The target was an archaeal nucleoside 2-deoxyribosyltransferase, or possibly one domain of it. The site was a helical face with a neighbouring strand and loops, and the binder was an antibody Fv. All structures were models, and computation, not measurement, decided whether each change helped, hurt or made no difference.

The target sequence was: MKKVFIGQAVTGQDIESLKKEMERVYSALSQAGYKPYSTLEEEGRNKFQKAGDWIRHAFETIDKHDIFLAIVRTEHRSEGMLMEIGYVLSKKKKLVLAINKNVKNSYLADVADEVIEWETLDELESKLEKLKI

The starting antibody, numbered sequentially along each chain, was: VH: EVQLQESGPSLVKPSQTLSLTCSVTGDSVSSDYWSWIRKFPGNKLEYMGYITSRGSTYYHPSLKSRISITRDTSKNQYYLQLNSVTTEDTATYYCASYFLFVWGAGTTVTVSS VL: DIVLTQSPATLSVTPGDSVSLSCRASQSKSNDFHWYQQKSHESPRLLIKYAFILHSGIPSRFSGSGSGTDFTLSINSVETEDFGMYFCQQRYGRRVTFGGGTKLEIK

Modelled complex:
């Protein structure tokens, strides 16, 4: 039973819409036998005053997980997500990249251990349900 | 905040069709998947099926010959029809969001002559 | 055919006790598994989602554990408001199954 930490851009997003979308992601990974988690489940706790505190907390949480799953929806790259990916690479932790086909930047795909391309949430959900890593 | 409310008859005669309405507020019926569940006397829960954001349906195999789930996006409602009911269909019926994280208050339907 | 078996059927405790409720699935490999509380004349209330994640607004005395076929809901220091029925629920593919319930009652 492997634990999956999910990283994604959060800043500037509609949080309620993102949480709704993530329930489908959580369900897909859970049905594949994984334990998914993201720091979205910690929103509203207001434990940390600075963005840097959230990033360091994310690193500590990543340390407790077996796999980092990066979900990239658009060309926008969050600083937090990129720092988390860098941390994952330095720790040689497994990096899975789920990248929307509309994103033209292949640079992240070159460093990932596995790449999942998707266009619709239905497609992403289906691929994650079958994920074997 | 999403809220769900069931409505319909509390008494239905055997062999008739049970028809229930779920009214959705705080979200569009076309932006999510929606479920029907029932609880029998004795506290046994049964998942009945769902309707997708695009109107496709899934039904529990034991009900597939008798059940229909539909929607009306202009009224922001979705519906349950259960044909050819018997006294064994007496239950409290709930509408709920697809993942079952939001439930209606429930409506008790008795099937009796 | 997924069957969820909850045990015990009834659990009698004194407020302040810590308790564990068990749910066993007939098939493994899905952590798409959730715990609900239902009090008399109320609809079910989500407590724990995806086996381990505490739902928003639920007191931290509730926690979930397990995987595969064996899942546990733990309540640390039961409060009087916690008495009622508890149901487990699993999604496997398109199938949704509920357990038979555990009644938590005052001793």
């Amino acid at each position: 039973m492997k634990k999956v930490f999910i990283g994604q851009a959060v800043t500037g997003q509609d949080i309620e819409s993102l949480k709704k979308e993530m329930e489908r992601v959580y369900s897909a990974l859970s049905q594949a036998g994984y334990k998914p988690y993201s720091t979205l489940e910690e929103e509203g706790r207001n434990k940390f005053q600075k963005a840097g505190d959230w990033i360091r907390h994310a690193f500590e949480t990543i340390d407790k997980h077996d796999i980092f799953l990066a979900i990239v929806r658009t060309e926008h790259r969050s600083e937090g997500m990129l720092m988390e990916i860098g941390y994952v690479l330095s720790k040689k932790k497994k990096l899975v990249l789920a990248i929307n086909k509309n994103v033209k930047n292949s640079y992240l795909a070159d460093v990932a251990d596995e790449v999942i391309e998707w266009e619709t949430l239905d497609e992403l959900e289906s691929k994650l349900e079958k994920l074997k890593i | 905040e999403v809220q769900l409310q069931e409505s319909g008859p509390s008494l239905v005669k055997p062999s008739q069709t049970l028809s229930l309405t779920c009214s959705v507020t705080g979200d569009s019926v076309s932006s999510d998947y929606w479920s029907w569940i029932r609880k029998f006397p004795g506290n046994k829960l049964e998942y009945m099926g769902y309707i997708t954001s695009r109107g496709s349906t899934y039904y529990h195999p034991s009900l597939k010959s008798r059940i229909s789930i539909t929607r009306d996006t202009s009224k922001n409602q979705y519906y349950l029809q259960l044909n050819s009911v018997t006294t064994e269909d007496t239950a409290t019926y709930y509408c709920a969001s697809y993942f079952l994280f939001v439930w209606g208050a429930g409506t008790t339907v008795t099937v009796s002559s | 055919d997924i069957v969820l078996t909850q045990s015990p059927a009834t659990l009698s405790v004194t407020p302040g006790d810590s308790v564990s409720l068990s749910c066993r699935a007939s098939q493994s490999k899905s952590n798409d598994f959730h715990w609900y509380q239902q009090k008399s004349h109320e609809s079910p209330r989500l407590l724990i989602k995806y086996a381990f994640i505490l739902h928003s607004g639920i007191p931290s005395r509730f926690s979930g554990s397990g995987s595969g076929t064996d899942f546990t809901l733990s309540i640390n220091s039961v409060e009087t408001e916690d008495f009622g029925m508890y149901f487990c629920q699993q999604r496997y593919g398109r199938r949704v199954t509920f357990g038979g319930g555990t009644k938590l009652e005052i001793k």

The first candidate combined heavy-chain Phe99Tyr with light-chain Asp32Asn. Phe99, in CDR-H3, lay against the target's Glu23, Arg24 and Ser27, while Asp32, in CDR-L1, touched and hydrogen-bonded to its Ser27 and Gln31. The pair was expected to weaken binding. Tyr99 kept the same neighbours, but Asn32 held only the Ser27 bond, perhaps because a neutral amide accepts hydrogen bonds less strongly than a carboxylate. Light-chain Tyr92 gained contact with the target's Gln31, while heavy-chain Asp32 lost its salt bridge to target Lys20.

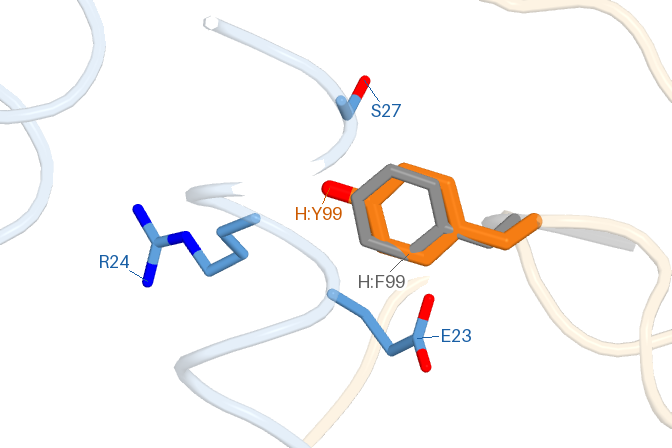
Heavy-chain Phe99Tyr is shown beside target Glu23, Arg24 and Ser27, with the old side chain gray, the new one orange and the target's residues blue. These views use one predicted model apiece and draw its polar contacts as dashes; only those that persist from model to model count as bonds in the text.

The next candidate paired heavy-chain Asp27Glu with light-chain Asp32Gln. Asp27, in CDR-H1, formed a salt bridge with the target's Lys20, and Asp32 gripped its Ser27 and Gln31. With the running best, still the starting design, as the baseline, predicted affinity fell sharply. No reliable pose emerged. Both side chains had grown by one carbon, which may have misplaced their polar ends.

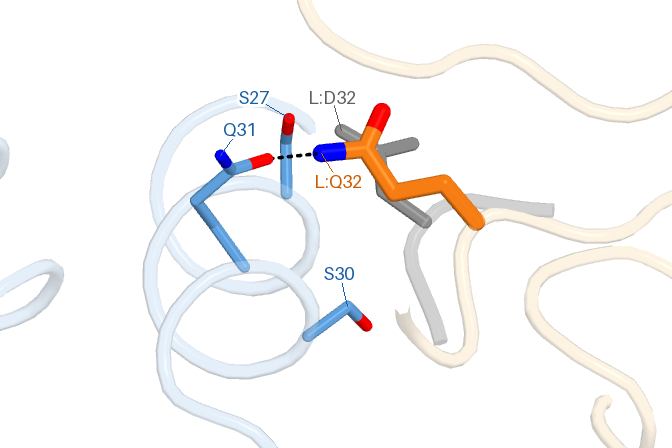
Light-chain Asp32Gln is shown with target Ser27, Ser30 and Gln31.

Then came heavy-chain Asp27Tyr with light-chain His55Pro and Gly93Leu. Asp27 had its salt bridge to target Lys20, His55 in CDR-L2 had no consistent partner, and Gly93 in CDR-L3 bonded through its backbone to target Gln31. Against the running best, this was predicted to be a better binder, and all three mutations were carried forward.

Tyr27 rested against Lys20, Pro55 grazed the target's Arg45, and Leu93 kept the backbone bond. Heavy-chain Leu100 also met Lys20, and the backbones of heavy-chain Ser31 and light-chain Arg91 bonded to target Arg24 and Gln31, respectively. Heavy-chain Asp32 and Phe101 lost contacts. Covering the lysine's hydrocarbon stem may have repaid the lost charge pairing, though no mutation could take sole credit.

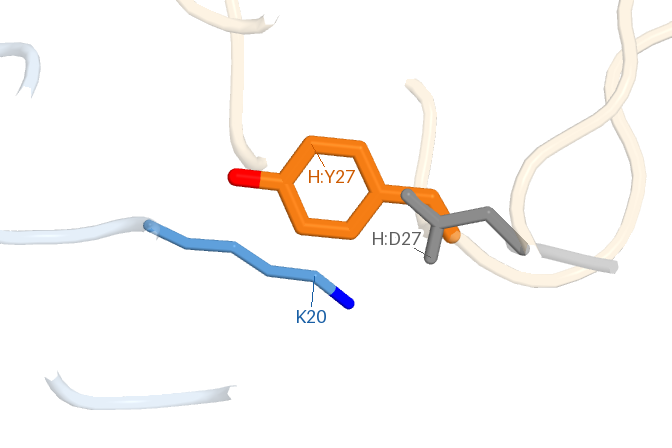
Heavy-chain Asp27Tyr is shown with target Lys20.

Heavy-chain Tyr27Met and Ser53Arg were tried with light-chain Phe52Thr. Tyr27 covered the target's Lys20, Ser53 skimmed its Arg24 and Asp122, and Phe52, in CDR-L2, leaned on its Lys35. As a variant of the running best, this was modelled as a far weaker binder. It could not be placed with confidence. Removing two rings and putting a positive charge near Arg24 were both plausible costs.

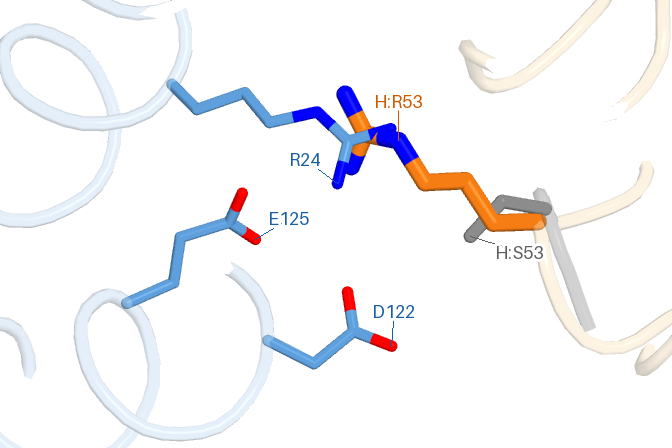
Heavy-chain Ser53Arg, laid onto the earlier design's pose, is shown with target Arg24, Asp122 and Glu125.

Another candidate carried light-chain Ser30Leu, Asn31Leu and Phe52Glu. Light-chain Ser30 bonded to the backbone of the target's own Ser30. Asn31 touched that serine, paired with it backbone to backbone, and bonded to the backbone of target Tyr34, while Phe52 met target Lys35. These mutations were predicted to strongly disfavor binding. The pose became uncertain, possibly because leucine side chains cannot supply the hydrogen bonds that exposed target backbone invites.

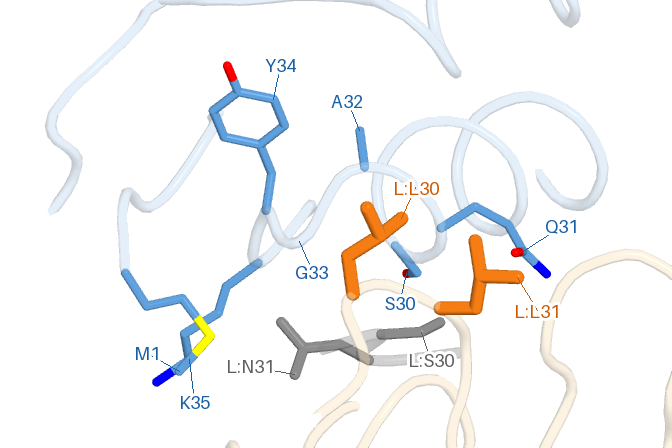
Light-chain Asn31Leu and Ser30Leu, laid onto the earlier design's pose, are shown with target Met1 and Ser30 through Lys35.

Light-chain Asn31Ile, Tyr50Glu and Phe52Leu followed. Asn31 and Phe52 had the partners just described, while Tyr50, in CDR-L2, lay across the target's Tyr26 and Ser27 and hydrogen-bonded to both the side chain and backbone of its Glu23. The computed outcome for engagement of the target was a large loss. No dependable pose was found. Glu50 would have brought like charges together at Glu23, and Ile31 offered no polar group, so either could have contributed.

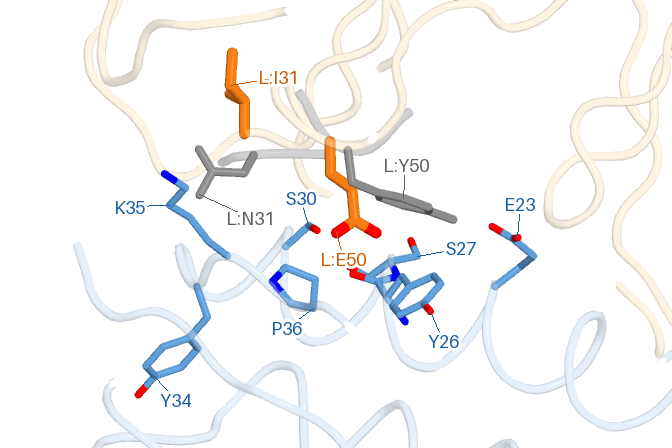
Light-chain Asn31Ile and Tyr50Glu, laid onto the earlier design's pose, are shown with target residues including Glu23, Tyr26, Ser30 and Tyr34.

The next candidate joined heavy-chain Phe99Trp to light-chain Ser56Gly and Leu93Gly. Phe99 sat over the target's Glu23, Arg24 and Ser27, Ser56 brushed its Glu43 and Arg45, and Leu93 made the backbone bond to its Gln31. The set was expected to improve binding, and it became the running best.

Trp99 kept the same three partners, Gly56 stayed just within reach of Arg45, and the restored Gly93 kept its bond, which needed no side chain. The backbone bonds from heavy-chain Ser31 to Arg24 and light-chain Arg91 to Gln31 disappeared. The larger indole may have covered the helix more fully, but the contacts alone did not explain the gain.

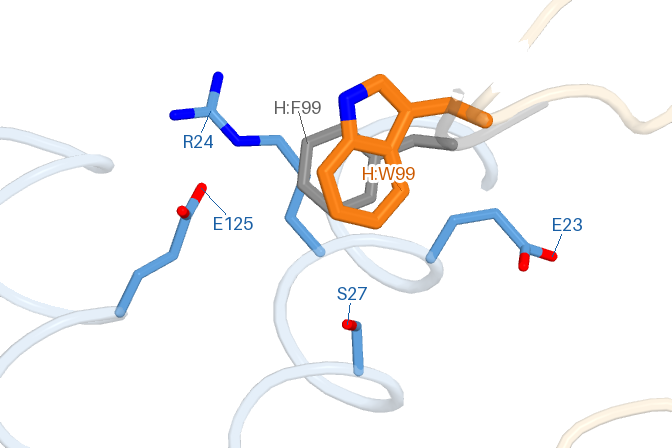
Heavy-chain Phe99Trp is shown with target Glu23, Arg24, Ser27 and Glu125.

Light-chain Phe52Asp was then paired with its neighbour Ile53Val. Phe52 touched the target's Met1 and Lys35, and Ile53 nestled against its Tyr26, Tyr37 and Glu41. With the running best as the baseline, the pair greatly lowered predicted affinity. The model settled on no trustworthy pose. Shrinking two adjacent side chains probably removed nonpolar surface that this placement relied on.

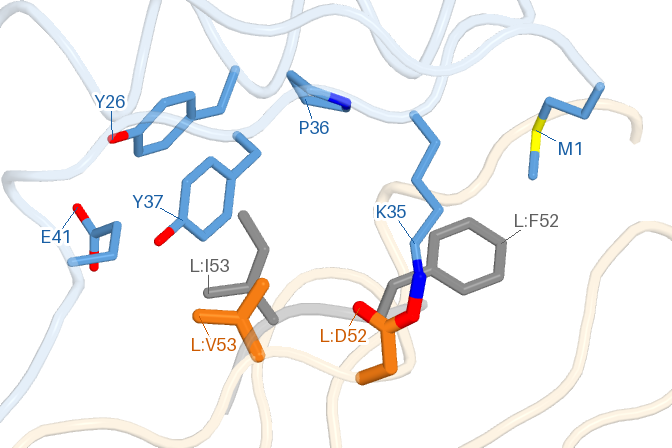
Light-chain Ile53Val and Phe52Asp are shown with target residues including Met1, Tyr26, Lys35 and Tyr37.

Heavy-chain Arg54Ser came next, with light-chain Tyr50Leu. Arg54, in CDR-H2, formed a salt bridge with the target's Asp122, and Tyr50 engaged its Glu23, Tyr26 and Ser27. Against the running best, this was predicted to be a much poorer binder. Ser54 had no lasting contact, and Leu50 reached only Tyr26. Light-chain Ile53 also lost target Tyr26, and light-chain Ser67 lost target Met1. Leucine lacks both the ring and the hydroxyl, so it probably could not hold the helix as tyrosine had.

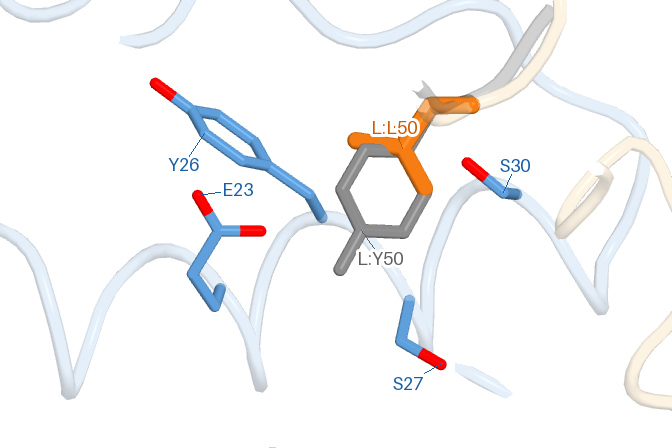
Light-chain Tyr50Leu is shown with target Glu23, Tyr26, Ser27 and Ser30.

Heavy-chain Arg54Ser was also combined with light-chain Phe52Trp. Arg54 again started out paired with the target's Asp122, and Phe52 with its Met1 and Lys35. As a variant of the running best, this was modelled as a stronger binder, and both mutations were kept.

Ser54 again found no partner. Trp52 spread across the target's Lys3, Lys35, Pro36 and His65 and hydrogen-bonded to the Pro36 backbone. A broad ring with its own hydrogen-bond donor plausibly suited that patch. The Asp122 salt bridge appeared dispensable, which pointed to Tyr50Leu as the main problem in the previous candidate.

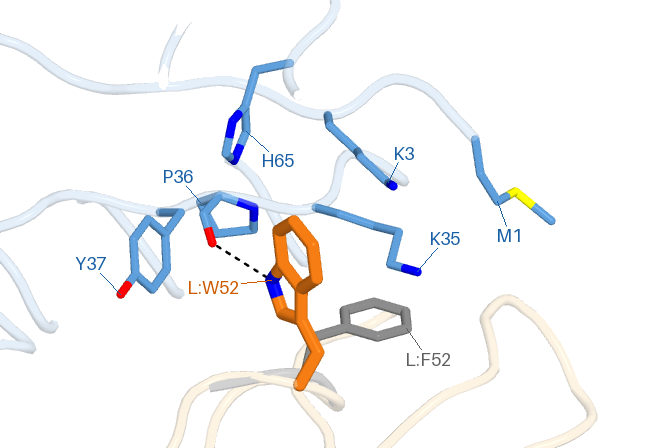
Light-chain Phe52Trp is shown with target Met1, Lys3, Lys35, Pro36, Tyr37 and His65.

Heavy-chain Ser31Thr was tried with light-chain Lys49Phe and Ile53Leu. Ser31 now bonded through its backbone to the target's Lys20. Lys49, a framework residue, formed salt bridges with target Glu23 and Glu41, and Ile53 touched target Tyr26, Tyr37 and Glu41. These mutations were predicted to disfavor binding heavily. Thr31 lost its contact, Leu53 lost Glu41, and heavy-chain Tyr27 lost a hydrogen bond to Lys20. Phe49 still touched both glutamates but could not balance their charge, a likely cost in this pose.

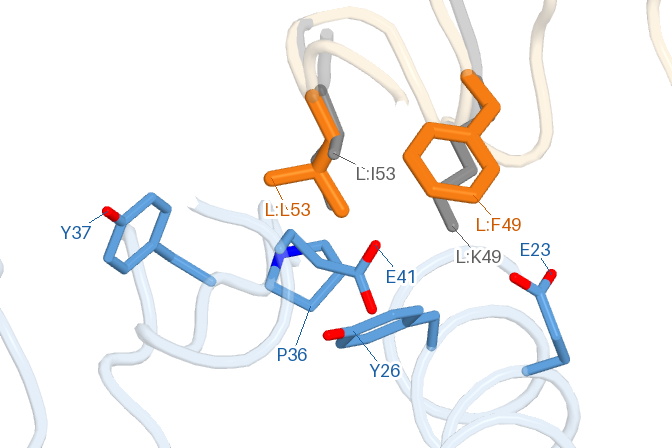
Light-chain Ile53Leu and Lys49Phe are shown with target Glu23, Tyr26, Pro36, Tyr37 and Glu41.

Light-chain Lys49Gln, Trp52Glu and Pro55Trp made up another candidate. Lys49 bridged the two target glutamates, Trp52 covered the patch around target Pro36, and the Pro55 backbone bonded to target Arg45. The computed outcome for engagement was essentially no change, and the running best stayed. The antibody, however, adopted a different pose. Glu52 formed a salt bridge with the target's Lys2, while Gln49 and Trp55 only skimmed its Lys35. The tie probably reflected an alternative interface, and said little about tolerance within the original one.

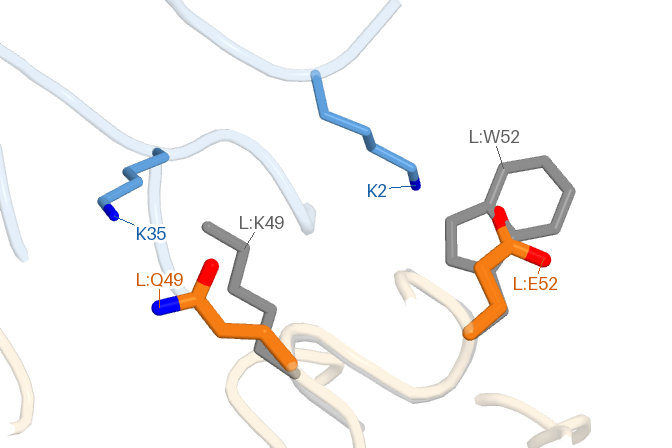
Light-chain Trp52Glu and Lys49Gln are shown with target Lys2 and Lys35, the old binder laid onto the new pose.

Heavy-chain Tyr27Glu and Trp99Glu were then combined with light-chain Trp52Asp. Tyr27 touched and hydrogen-bonded to the target's Lys20, Trp99 lay on its helix, and Trp52 covered its Pro36 patch. The set was expected to weaken binding severely. The pose shifted, leaving Glu27 and Asp52 without steady partners, while Glu99 met the target's Met1 and formed a salt bridge with its Lys35. Light-chain Asn31 lost contacts with target Ser30, Gly33 and Tyr34. One new charge pair apparently could not replace three aromatic surfaces.

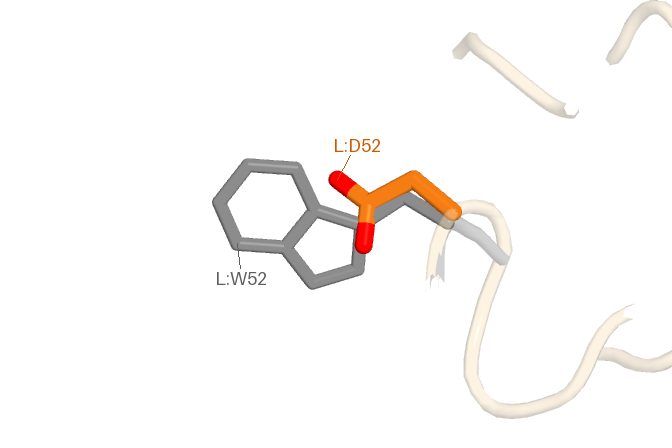
Light-chain Trp52Asp is shown with the old binder laid onto the new pose and no target residue near enough to draw.

Heavy-chain Trp99Glu was also paired with light-chain Lys29Tyr. Trp99 rested on the target's Glu23, Arg24 and Ser27, while Lys29 only grazed its Ser30 and Gly33. With the running best as the baseline, predicted affinity dropped steeply. No convincing pose resulted. Trading a broad ring for an acid beside Glu23 seemed the likelier cause, though it was never tested alone.

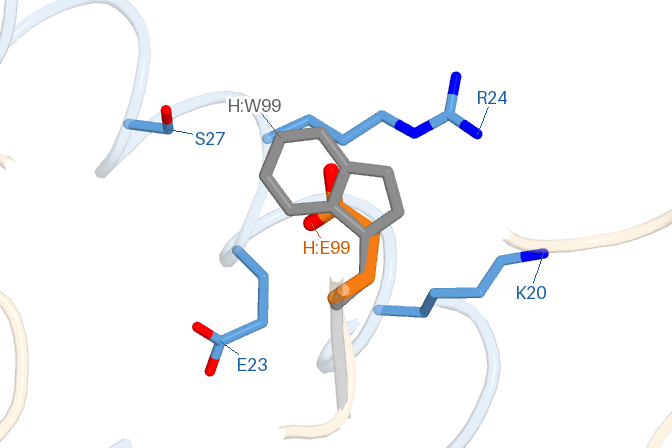
Heavy-chain Trp99Glu, laid onto the earlier design's pose, is shown with target Lys20, Glu23, Arg24 and Ser27.

The best design overall carried heavy-chain Asp27Tyr, Arg54Ser and Phe99Trp, with light-chain Phe52Trp, His55Pro and Ser56Gly. It was predicted to bind far better than the start, through a confidently modelled interface.

Its sequence was: VH: EVQLQESGPSLVKPSQTLSLTCSVTGYSVSSDYWSWIRKFPGNKLEYMGYITSSGSTYYHPSLKSRISITRDTSKNQYYLQLNSVTTEDTATYYCASYWLFVWGAGTTVTVSS VL: DIVLTQSPATLSVTPGDSVSLSCRASQSKSNDFHWYQQKSHESPRLLIKYAWILPGGIPSRFSGSGSGTDFTLSINSVETEDFGMYFCQQRYGRRVTFGGGTKLEIK

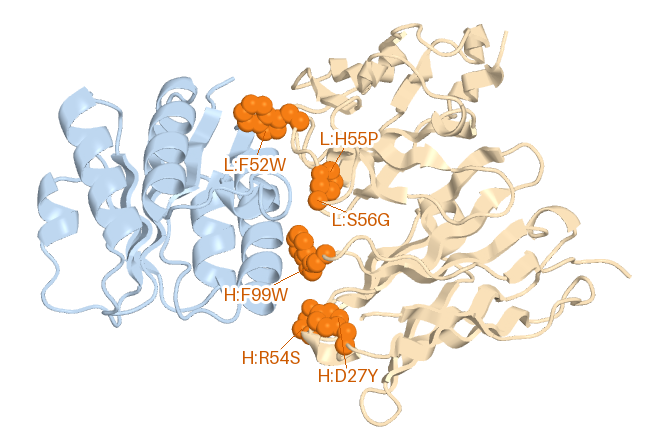
The whole final complex is shown with the target pale blue, the binder pale orange and the side chains that differ from the start as orange spheres.

For this pose, the predictions favored aromatic side chains at four places: heavy-chain Tyr27 against target Lys20, heavy-chain Trp99 over target Glu23, Arg24 and Ser27, light-chain Tyr50 on the same helix, and light-chain Trp52 around target Pro36. They also favored keeping light-chain Asn31 for the target's exposed backbone, Asp32 for its Ser27 and Gln31, Lys49 for its two glutamates, and Ile53 for its two tyrosines. Light-chain positions 54, 55 and 93 contributed backbone bonds to target Arg45 and Gln31.

Since mutations always came in groups, these preferences remained inferences. Within this pose, the predictions argued against shrinking the rings or replacing them with acids, swapping the polar anchors for hydrophobic side chains, and placing negative charge beside the target's Glu23.